Substitutions in an antibody Fv against a bacterial HEPN domain-containing protein

The target, a bacterial HEPN domain-containing protein: MNKNDLESLSAIRFNEAKCLLDNGFYHGAYYLCGYSVECALKACIAKTFQQHEFPNKKIVMDSYTHDLSQLLKIANLHQTLQNDLRSDSSLEINWTVVKDWSEQFRYENNISQAMAEQLRDAVGDQNSGVLKWVKAHW

The starting Fv, with heavy (H:) and light (L:) chains each numbered sequentially: VH: EVQLVQSGAEVKKPGSSVKVSCKASGGTSKNYMISWVRQAPGQGLEWMGAILISSGAPNYAQKFQGRVTITADESTSTAYMELSSLRSEDTAVYYCARTLLYSYYLDYWGQGTLVTVSS VL: NFMLTQPHSVSESPGKTVTISCTRSSGDIKSNTVQWYQQRPGSAPTTVIYENNKRPSGVPDRFSGSIDSSSNSASLTISGLKTEDEADYYCQSYQSGPYYLIFGGGTKLTVL

A model of the two together, with the target as the first chain:
Amino acid sequence: MNKNDLESLSAIRFNEAKCLLDNGFYHGAYYLCGYSVECALKACIAKTFQQHEFPNKKIVMDSYTHDLSQLLKIANLHQTLQNDLRSDSSLEINWTVVKDWSEQFRYENNISQAMAEQLRDAVGDQNSGVLKWVKAHW
Amino acid sequence: EVQLVQSGAEVKKPGSSVKVSCKASGGTSKNYMISWVRQAPGQGLEWMGAILISSGAPNYAQKFQGRVTITADESTSTAYMELSSLRSEDTAVYYCARTLLYSYYLDYWGQGTLVTVSS
Amino acid sequence: NFMLTQPHSVSESPGKTVTISCTRSSGDIKSNTVQWYQQRPGSAPTTVIYENNKRPSGVPDRFSGSIDSSSNSASLTISGLKTEDEADYYCQSYQSGPYYLIFGGGTKLTVL
């Protein structure tokens, strides 16, 4: 799966998440909403392979994760995000919600309507959404 | 169990500032927001803004943007709301209230702080 | 941003049922959950309904919440009305990102 496939899949997952949320399927909406950010971060990682370096085995193996904070680091975007969080408190709140997605999905038996909506908003906000931020770097 | 204790009543002159504190105790959760809600005499509830305690990231209602500053000290579990350029219509009871990060309801409320703005 | 409109006052006799409406001005009432708070004179508000129809521990089951998409409104219903229910009641919802809470104007419930 290449960078363009991951970019397309990110959009597909987010639109599917919104549809599930609108129909009261909160666990599925929550799951797919986080996956949209995972796909977007993987697109950022895939960009480095297109830019002529020999693929590092460690980078390839480390990319087999659902931990969004780890993917951000592998994409070399951690410091860039930290700098932008200092000037955008809404993005900081939104990233706090989004980075917990991997842990919350594994350990939460019930995803409430509010929990799914909060993730949808944190991911998809037009001004300070995490997905918009990640797309500015893919 | 969870308690929010606010600082005492204040009397202020127009054009000055007020800073109200809100100390949370008794809870185990570290991922919560403190909202500030005011109520003028005989009026309804008005949301002013909130702060995520763990990060110190604030969010403000548009009406108060530029006049309100919400801060937090995570080490003491205390949030602060400062309102500047006070006017007589800022006379109100100021409440703090807690919201767990993954919720949109205010589950515990402080006792309220009366701020009176008069010359 | 949307507004939540409540009647200014309602009254009803002890033992009867009262319903307080909360009408959303724009967007779908179902898009964001509705909370309800009770405030007695001189006291801080307390939650009686959250997430449309859920009760916190200690709130009696004679308090119930509902959503009506056709009128774009939420309702708080109090059955078996008691004199201690005399209070101001506020509905509350939220705006999608960023985090922003919206209160209704409040309804004074008188129990006669």
């Amino acid at each position: 799966m290449n960078k363009n496939d991951l970019e397309s899949l990110s959009a597909i997952r987010f639109n599917e998440a919104k549809c599930l949320l609108d129909n009261g399927f909160y666990h599925g909406a929550y799951y797919l909403c986080g996956y949209s950010v995972e796909c977007a971060l993987k697109a950022c990682i895939a960009k480095t392979f297109q830019q002529h370096e020999f693929p590092n085995k460690k980078i390839v193996m480390d990319s087999y994760t659902h931990d969004l904070s780890q993917l951000l680091k592998i994409a070399n975007l951690h410091q860039t995000l930290q700098n932008d969080l200092r000037s955008d408190s809404s993005l900081e709140i939104n990233w706090t919600v989004v980075k917990d997605w991997s842990e919350q999905f594994r350990y939460e038996n019930n995803i409430s309507q509010a929990m799914a909506e909060q993730l949808r908003d944190a991911v998809g906000d037009q001004n300070s959404g995490v997905l918009k931020w990640v797309k500015a770097h893919w | 169990e969870v308690q929010l204790v606010q600082s005492g009543a204040e009397v202020k002159k127009p054009g000055s500032s007020v800073k109200v504190s809100c100390k949370a105790s008794g809870g185990t959760s570290k991922n919560y927001m403190i909202s500030w809600v005011r109520q003028a005499p005989g009026q309804g509830l008005e949301w002013m803004g909130a702060i995520l305690i763990s990060s110190g990231a604030p969010n403000y209602a548009q009406k108060f943007q530029g006049r309100v500053t919400i801060t937090a000290d995570e080490s003491t579990s205390t949030a602060y709301m400062e309102l500047s350029s006070l006017r007589s219509e800022d006379t109100a009871v100021y409440y703090c209230a807690r919201t767990l990060l993954y919720s949109y309801y205010l589950d515990y409320w402080g006792q309220g702080t009366l701020v009176t703005v008069s010359s | 941003n949307f507004m939540l409109t409540q009647p200014h006052s309602v009254s009803e006799s002890p033992g009867k049922t009262v319903t307080i409406s909360c009408t959303r001005s724009s967007g779908d009432i179902k898009s964001n959950t509705v909370q309800w708070y009770q405030q007695r004179p001189g006291s801080a508000p307390t939650t009686v309904i959250y997430e449309n129809n859920k009760r916190p521990s200690g709130v009696p089951d004679r308090f119930s919440g509902s959503i009506d998409s056709s009128s774009n409104s939420a309702s708080l219903t109090i059955s078996g009305l008691k004199t201690e229910d005399e209070a101001d009641y506020y509905c509350q919802s939220y705006q999608s990102g960023p985090y922003y809470l919206i209160f209704g104007g409040g309804t004074k419930l008188t129990v006669l």

All structures and changes in binding here come from computation, not experiment.

1. Problem: With the starting Fv as the template, what does H:p.Tyr102Gly do in CDR-H3? Solution: It far outperforms the template in silico. The tyrosine hydrogen-bonds to target Asp100 and rests against target Met115. Glycine gives up both contacts, but its backbone bonds to target Gln118, replacing a bond from H:Leu101, and L:Pro98 meets target Ser90. Removing the ring may let the loop sit closer. This variant becomes the template.

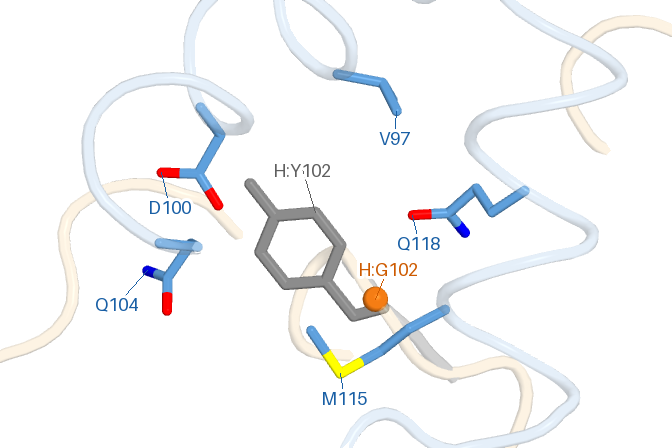
H:p.Tyr102Gly, with the old side chain gray, the new residue orange, and target Val97, Asp100, Gln104, Met115 and Gln118 blue. Throughout, dashed lines are the polar contacts of just the one model drawn; the text goes by what most predictions agree on, which may be fewer bonds.

2. Problem: What follows when H:p.Leu101Glu puts a charge next door? Solution: The variant comes out far behind in the prediction. Leucine lies against target Thr96 and Val97, whereas with glutamate the Fv cannot be placed reliably. A carboxylate is probably costly to bury on this largely nonpolar patch.

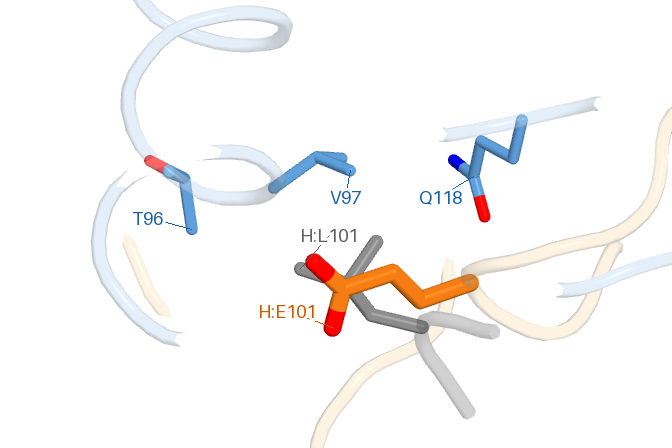
H:p.Leu101Glu, with target Thr96, Val97 and Gln118.

3. Problem: How does a ring without a hydroxyl, H:p.Gly102Phe, compare with glycine? Solution: It underperforms heavily in silico. Glycine's backbone bonds to target Gln118, while the phenylalanine variant has no dependable modelled position. Since tyrosine also trails glycine, bulk seems the likely obstacle.

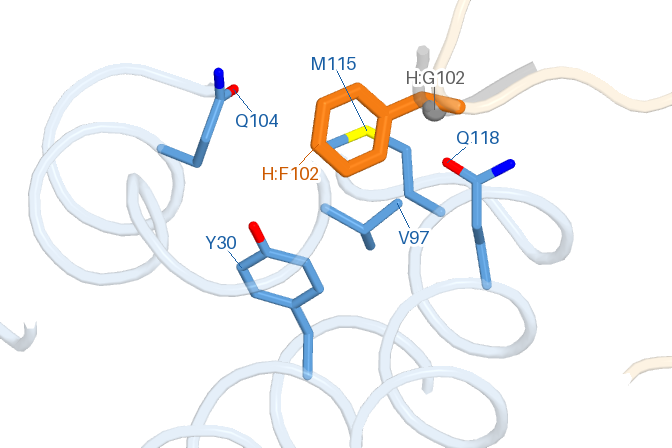
H:p.Gly102Phe, with target Tyr30, Val97, Gln104, Met115 and Gln118.

4. Problem: What about a smaller side chain there, H:p.Gly102Val? Solution: This too comes out far behind in the prediction. Valine touches target Met115, the bond to target Gln118 shifts back to H:Leu101, and L:Pro98 leaves target Ser90, much as with tyrosine. New contacts from H:Ser55 and L:Thr33 do not compensate, suggesting that the loop needs glycine's small size or backbone freedom.

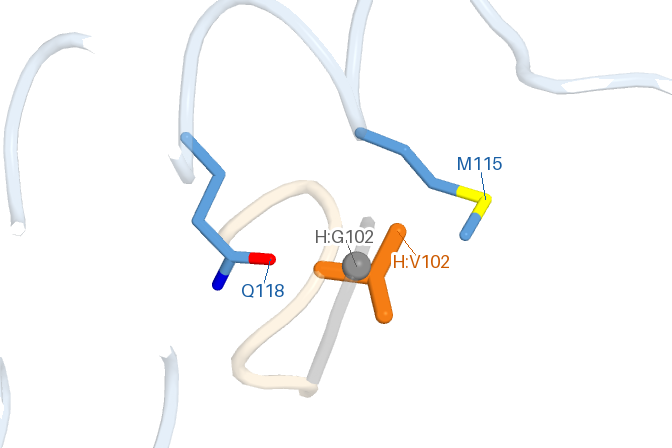
H:p.Gly102Val, with target Met115 and Gln118.

5. Problem: How does H:p.Asn31His fare in CDR-H1? Solution: It draws about level in the prediction, so the template stands. Asparagine only grazes target Thr96 and Asp100, while histidine settles against that threonine. L:Tyr94 gains packing with target Glu117, but L:Pro98 loses target Ser90, and these changes may cancel.

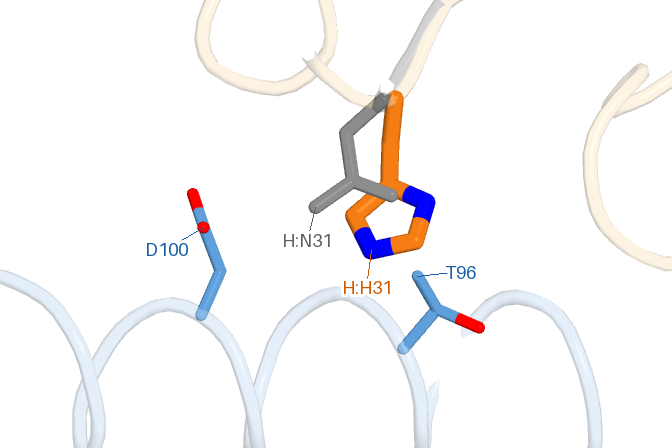
H:p.Asn31His, with target Thr96 and Asp100.

6. Problem: What happens when H:p.Leu101Ala shortens the CDR-H3 leucine? Solution: The variant underperforms in silico. Packing against target Thr96 and Val97 gives way to a backbone hydrogen bond with target Gln118, and the Fv docks differently. Together with the glutamate result, this suggests that both size and nonpolar character matter here.

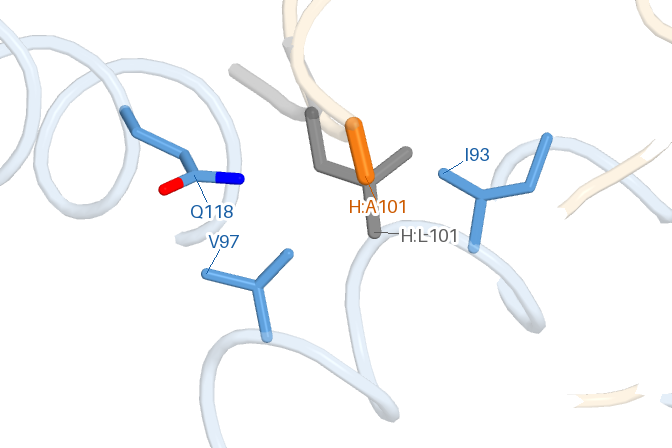
H:p.Leu101Ala, with the old binder overlaid on the new pose beside target Ile93, Val97 and Gln118.

7. Problem: In CDR-L2, what is the effect of L:p.Glu51Ala? Solution: In the prediction it comes out far behind. Glutamate brushes target Ser112 and Ala114, and alanine only skims target Gln113. L:Lys30 loses its backbone bond to that glutamine as L:Ser31 gains one to target Arg120. Such modest changes do not explain so large a drop.

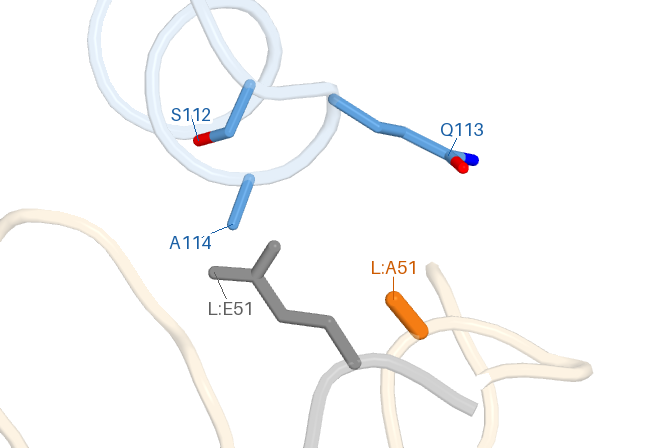
L:p.Glu51Ala, with target Ser112, Gln113 and Ala114.

8. Problem: How does CDR-H3 respond to H:p.Ser103Lys? Solution: The design underperforms by a wide margin in silico. Serine lightly touches target Ala114 and Gln118, and lysine keeps only the faint contact with the latter. The contacts reveal little, though a long, charged side chain may be hard to accommodate beside H:Gly102.

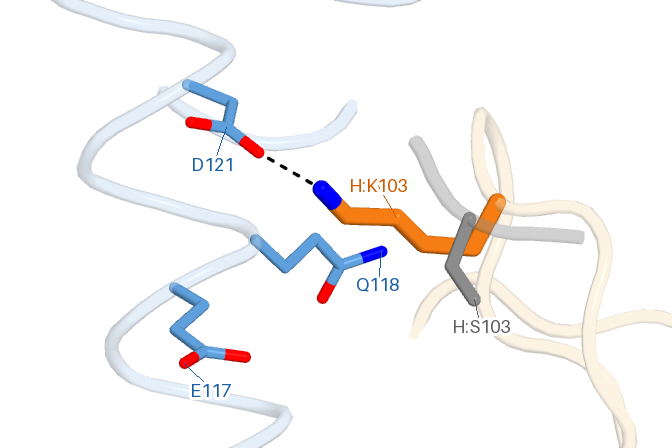
H:p.Ser103Lys, with the old binder overlaid on the new pose beside target Glu117, Gln118 and Asp121.

9. Problem: What does an aromatic ring, L:p.Thr33Tyr, do in CDR-L1? Solution: It leaves the design far behind in the prediction. Threonine sits against target Gln113, and tyrosine covers target Ala114 as well. However, H:Leu101 loses target Thr96 and L:Pro98 loses target Ser90, so the ring may push other loops out of place.

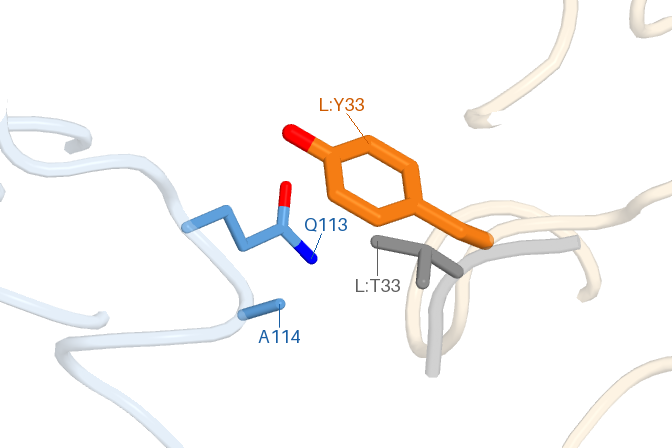
L:p.Thr33Tyr, with target Gln113 and Ala114.

10. Problem: And the smaller ring of L:p.Thr33His? Solution: It underperforms in silico, though less severely. Histidine keeps threonine's packing with target Gln113, adds a hydrogen bond to it and reaches target Ala114. Yet L:Lys30 loses its bond to that glutamine, and H:Leu101 again leaves target Thr96. Both rings seem to gain local contact at a cost elsewhere.

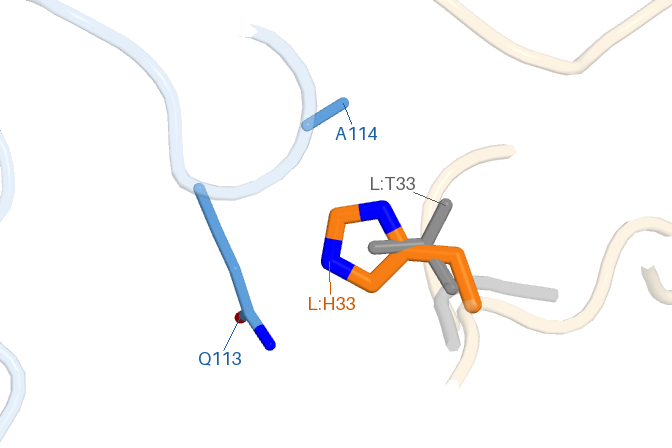
L:p.Thr33His, with target Gln113 and Ala114.

11. Problem: Where does a positive charge in CDR-L3, L:p.Gly97Lys, leave the design? Solution: It comes out behind in the prediction. Glycine lies at the fringe of target Asn94, Asp121 and Asp125. Lysine forms a salt bridge with target Asp121, to which L:Ser96 also bonds, but approaches the positive target Arg120, and L:Pro98 loses target Ser90. Repulsion and lost packing may outweigh the bridge.

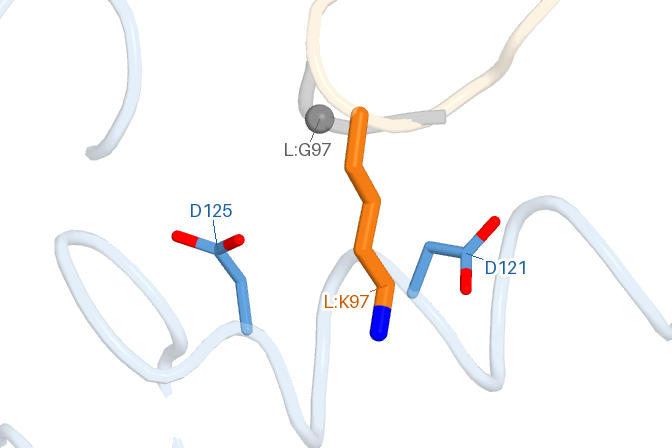
L:p.Gly97Lys, with target Asp121 and Asp125.

12. Problem: What does an aromatic ring, H:p.Met33Phe, do in CDR-H1? Solution: It outperforms the template in silico. Methionine scarcely reaches target Ile93, whereas phenylalanine packs against it, plausibly because a rigid ring offers a broader nonpolar face. H:Leu101 shifts from target Thr96 to Asp100, and the H:Ser103 backbone bonds to target Gln118. The substitution joins the template.

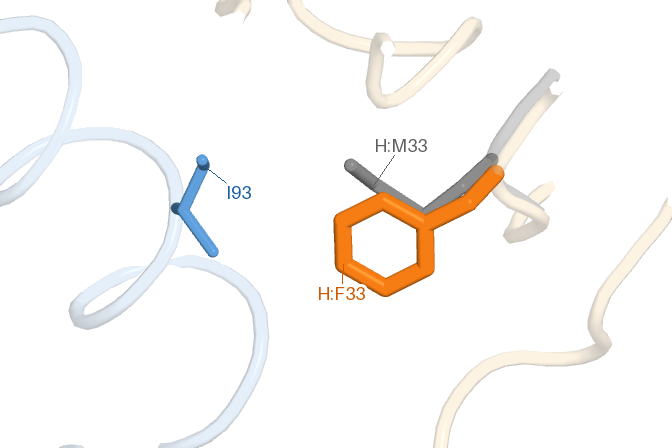
H:p.Met33Phe, with target Ile93.

13. Problem: What if L:p.Glu51Gln removes the CDR-L2 charge but keeps the shape? Solution: The variant underperforms sharply in silico. Of glutamate's light contacts with target Ser112 and Ala114, glutamine retains only the first, and H:Leu101 loses target Asp100. With alanine also far behind, the carboxylate itself probably matters, although no salt bridge appears.

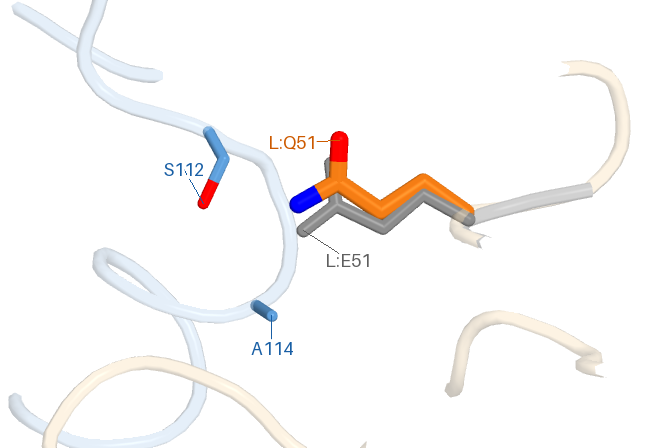
L:p.Glu51Gln, with target Ser112 and Ala114.

14. Problem: How does H:p.Leu52Tyr fare in CDR-H2? Solution: The prediction puts it far behind. Leucine rests on target Thr96, while tyrosine meets target Ile93 instead. H:Leu101 moves back from target Asp100 to Thr96, and two backbone hydrogen bonds disappear, from H:Pro58 to target Ser89 and from H:Gly102 to target Met115. The larger side chain may unseat both loops.

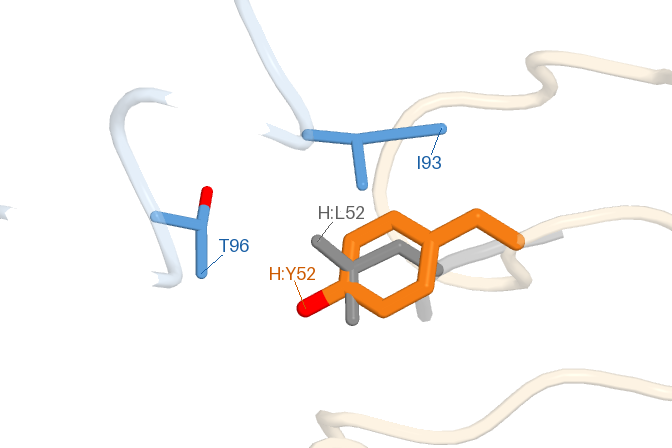
H:p.Leu52Tyr, with target Ile93 and Thr96.

15. Problem: What comes of swapping a CDR-H3 ring for a branched chain, H:p.Tyr104Ile? Solution: In silico, it greatly underperforms. Tyrosine spans target Ala114 and Gln118, but isoleucine reaches only the alanine, and H:Gly102 loses its backbone bond to target Met115. The ring may brace the loop against this helix.

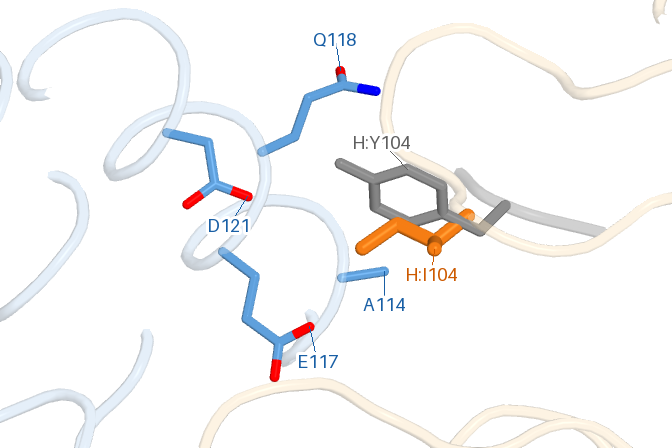
H:p.Tyr104Ile, with target Ala114, Glu117, Gln118 and Asp121.

16. Problem: What is the effect of H:p.Ile53Met in CDR-H2? Solution: It comes out ahead in the prediction. Neither residue touches the target consistently, yet three hydrogen bonds appear: the L:Thr33 backbone to target Glu117, L:Glu51 to the backbone of target Gln113, and L:Tyr94 to target Arg120. The effect is presumably indirect, by a route the contacts do not show. The template takes on this substitution.

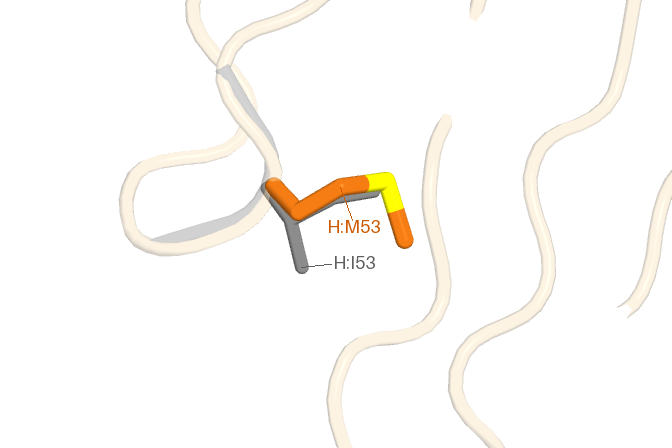
H:p.Ile53Met, with no target residue near enough to draw.

17. Problem: Further along CDR-H2, how does H:p.Pro58Asn compare? Solution: It roughly ties in silico, and the template keeps proline. Proline's backbone bonds to target Ser89, whereas asparagine merely grazes target Ser89 and Ile93, and H:Leu52 loses its contact with that isoleucine. Why these losses cost so little is unclear.

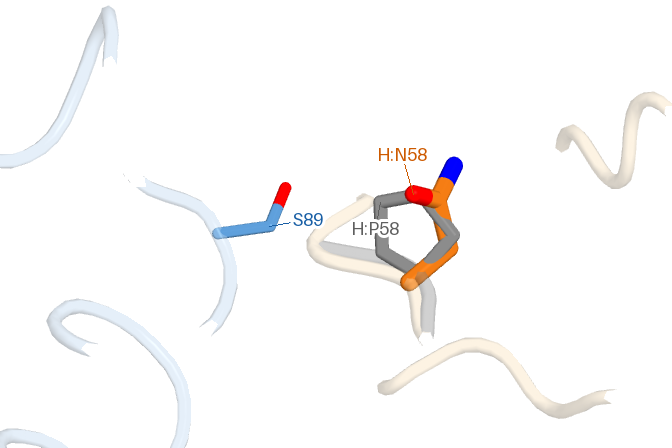
H:p.Pro58Asn, with target Ser89.

The best design of the series combines H:p.Tyr102Gly, H:p.Met33Phe and H:p.Ile53Met. It far outperforms the starting Fv in silico, and its interface is modelled with confidence.

Its sequence: VH: EVQLVQSGAEVKKPGSSVKVSCKASGGTSKNYFISWVRQAPGQGLEWMGAILMSSGAPNYAQKFQGRVTITADESTSTAYMELSSLRSEDTAVYYCARTLLGSYYLDYWGQGTLVTVSS VL: NFMLTQPHSVSESPGKTVTISCTRSSGDIKSNTVQWYQQRPGSAPTTVIYENNKRPSGVPDRFSGSIDSSSNSASLTISGLKTEDEADYYCQSYQSGPYYLIFGGGTKLTVL

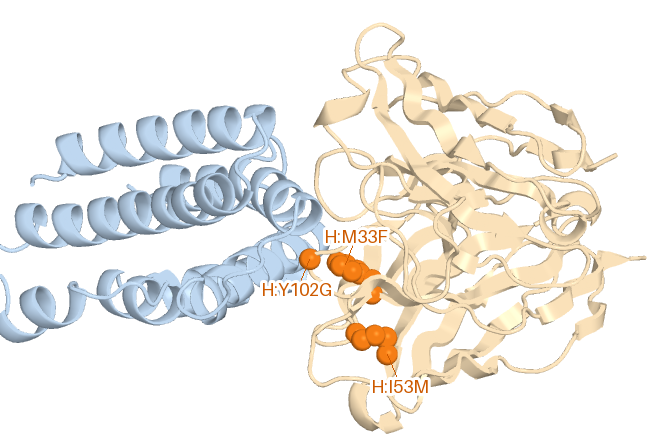
The final complex, with the target pale blue, the binder pale orange and the side chains that differ from the start as orange spheres.

What, then, does this target want from a binder? Along the target helix bearing Ala114, Met115 and Gln118, the predictions favor a CDR-H3 that bonds through its backbone, with glycine at H:102, a small serine at H:103 and tyrosine at H:104. Along the target helix from Ser89 to Asp100, they favor fitted nonpolar side chains: phenylalanine at H:33 and leucines at H:52 and H:101. Methionine is preferred at H:53, away from direct contact.

In the light chain, the predictions favor a compact threonine at L:33 and glutamate at L:51 near target Gln113, and glycine at L:97 beside target Asp121. L:Tyr94 bonds to target Glu117 and Arg120, though no trial tests it. The predictions argue against bulk at H:102, rings at L:33, tyrosine at H:52, lysine at H:103 or L:97, a shortened or acidic H:101, and a neutral L:51. An extra local contact tends not to pay when other loops lose theirs.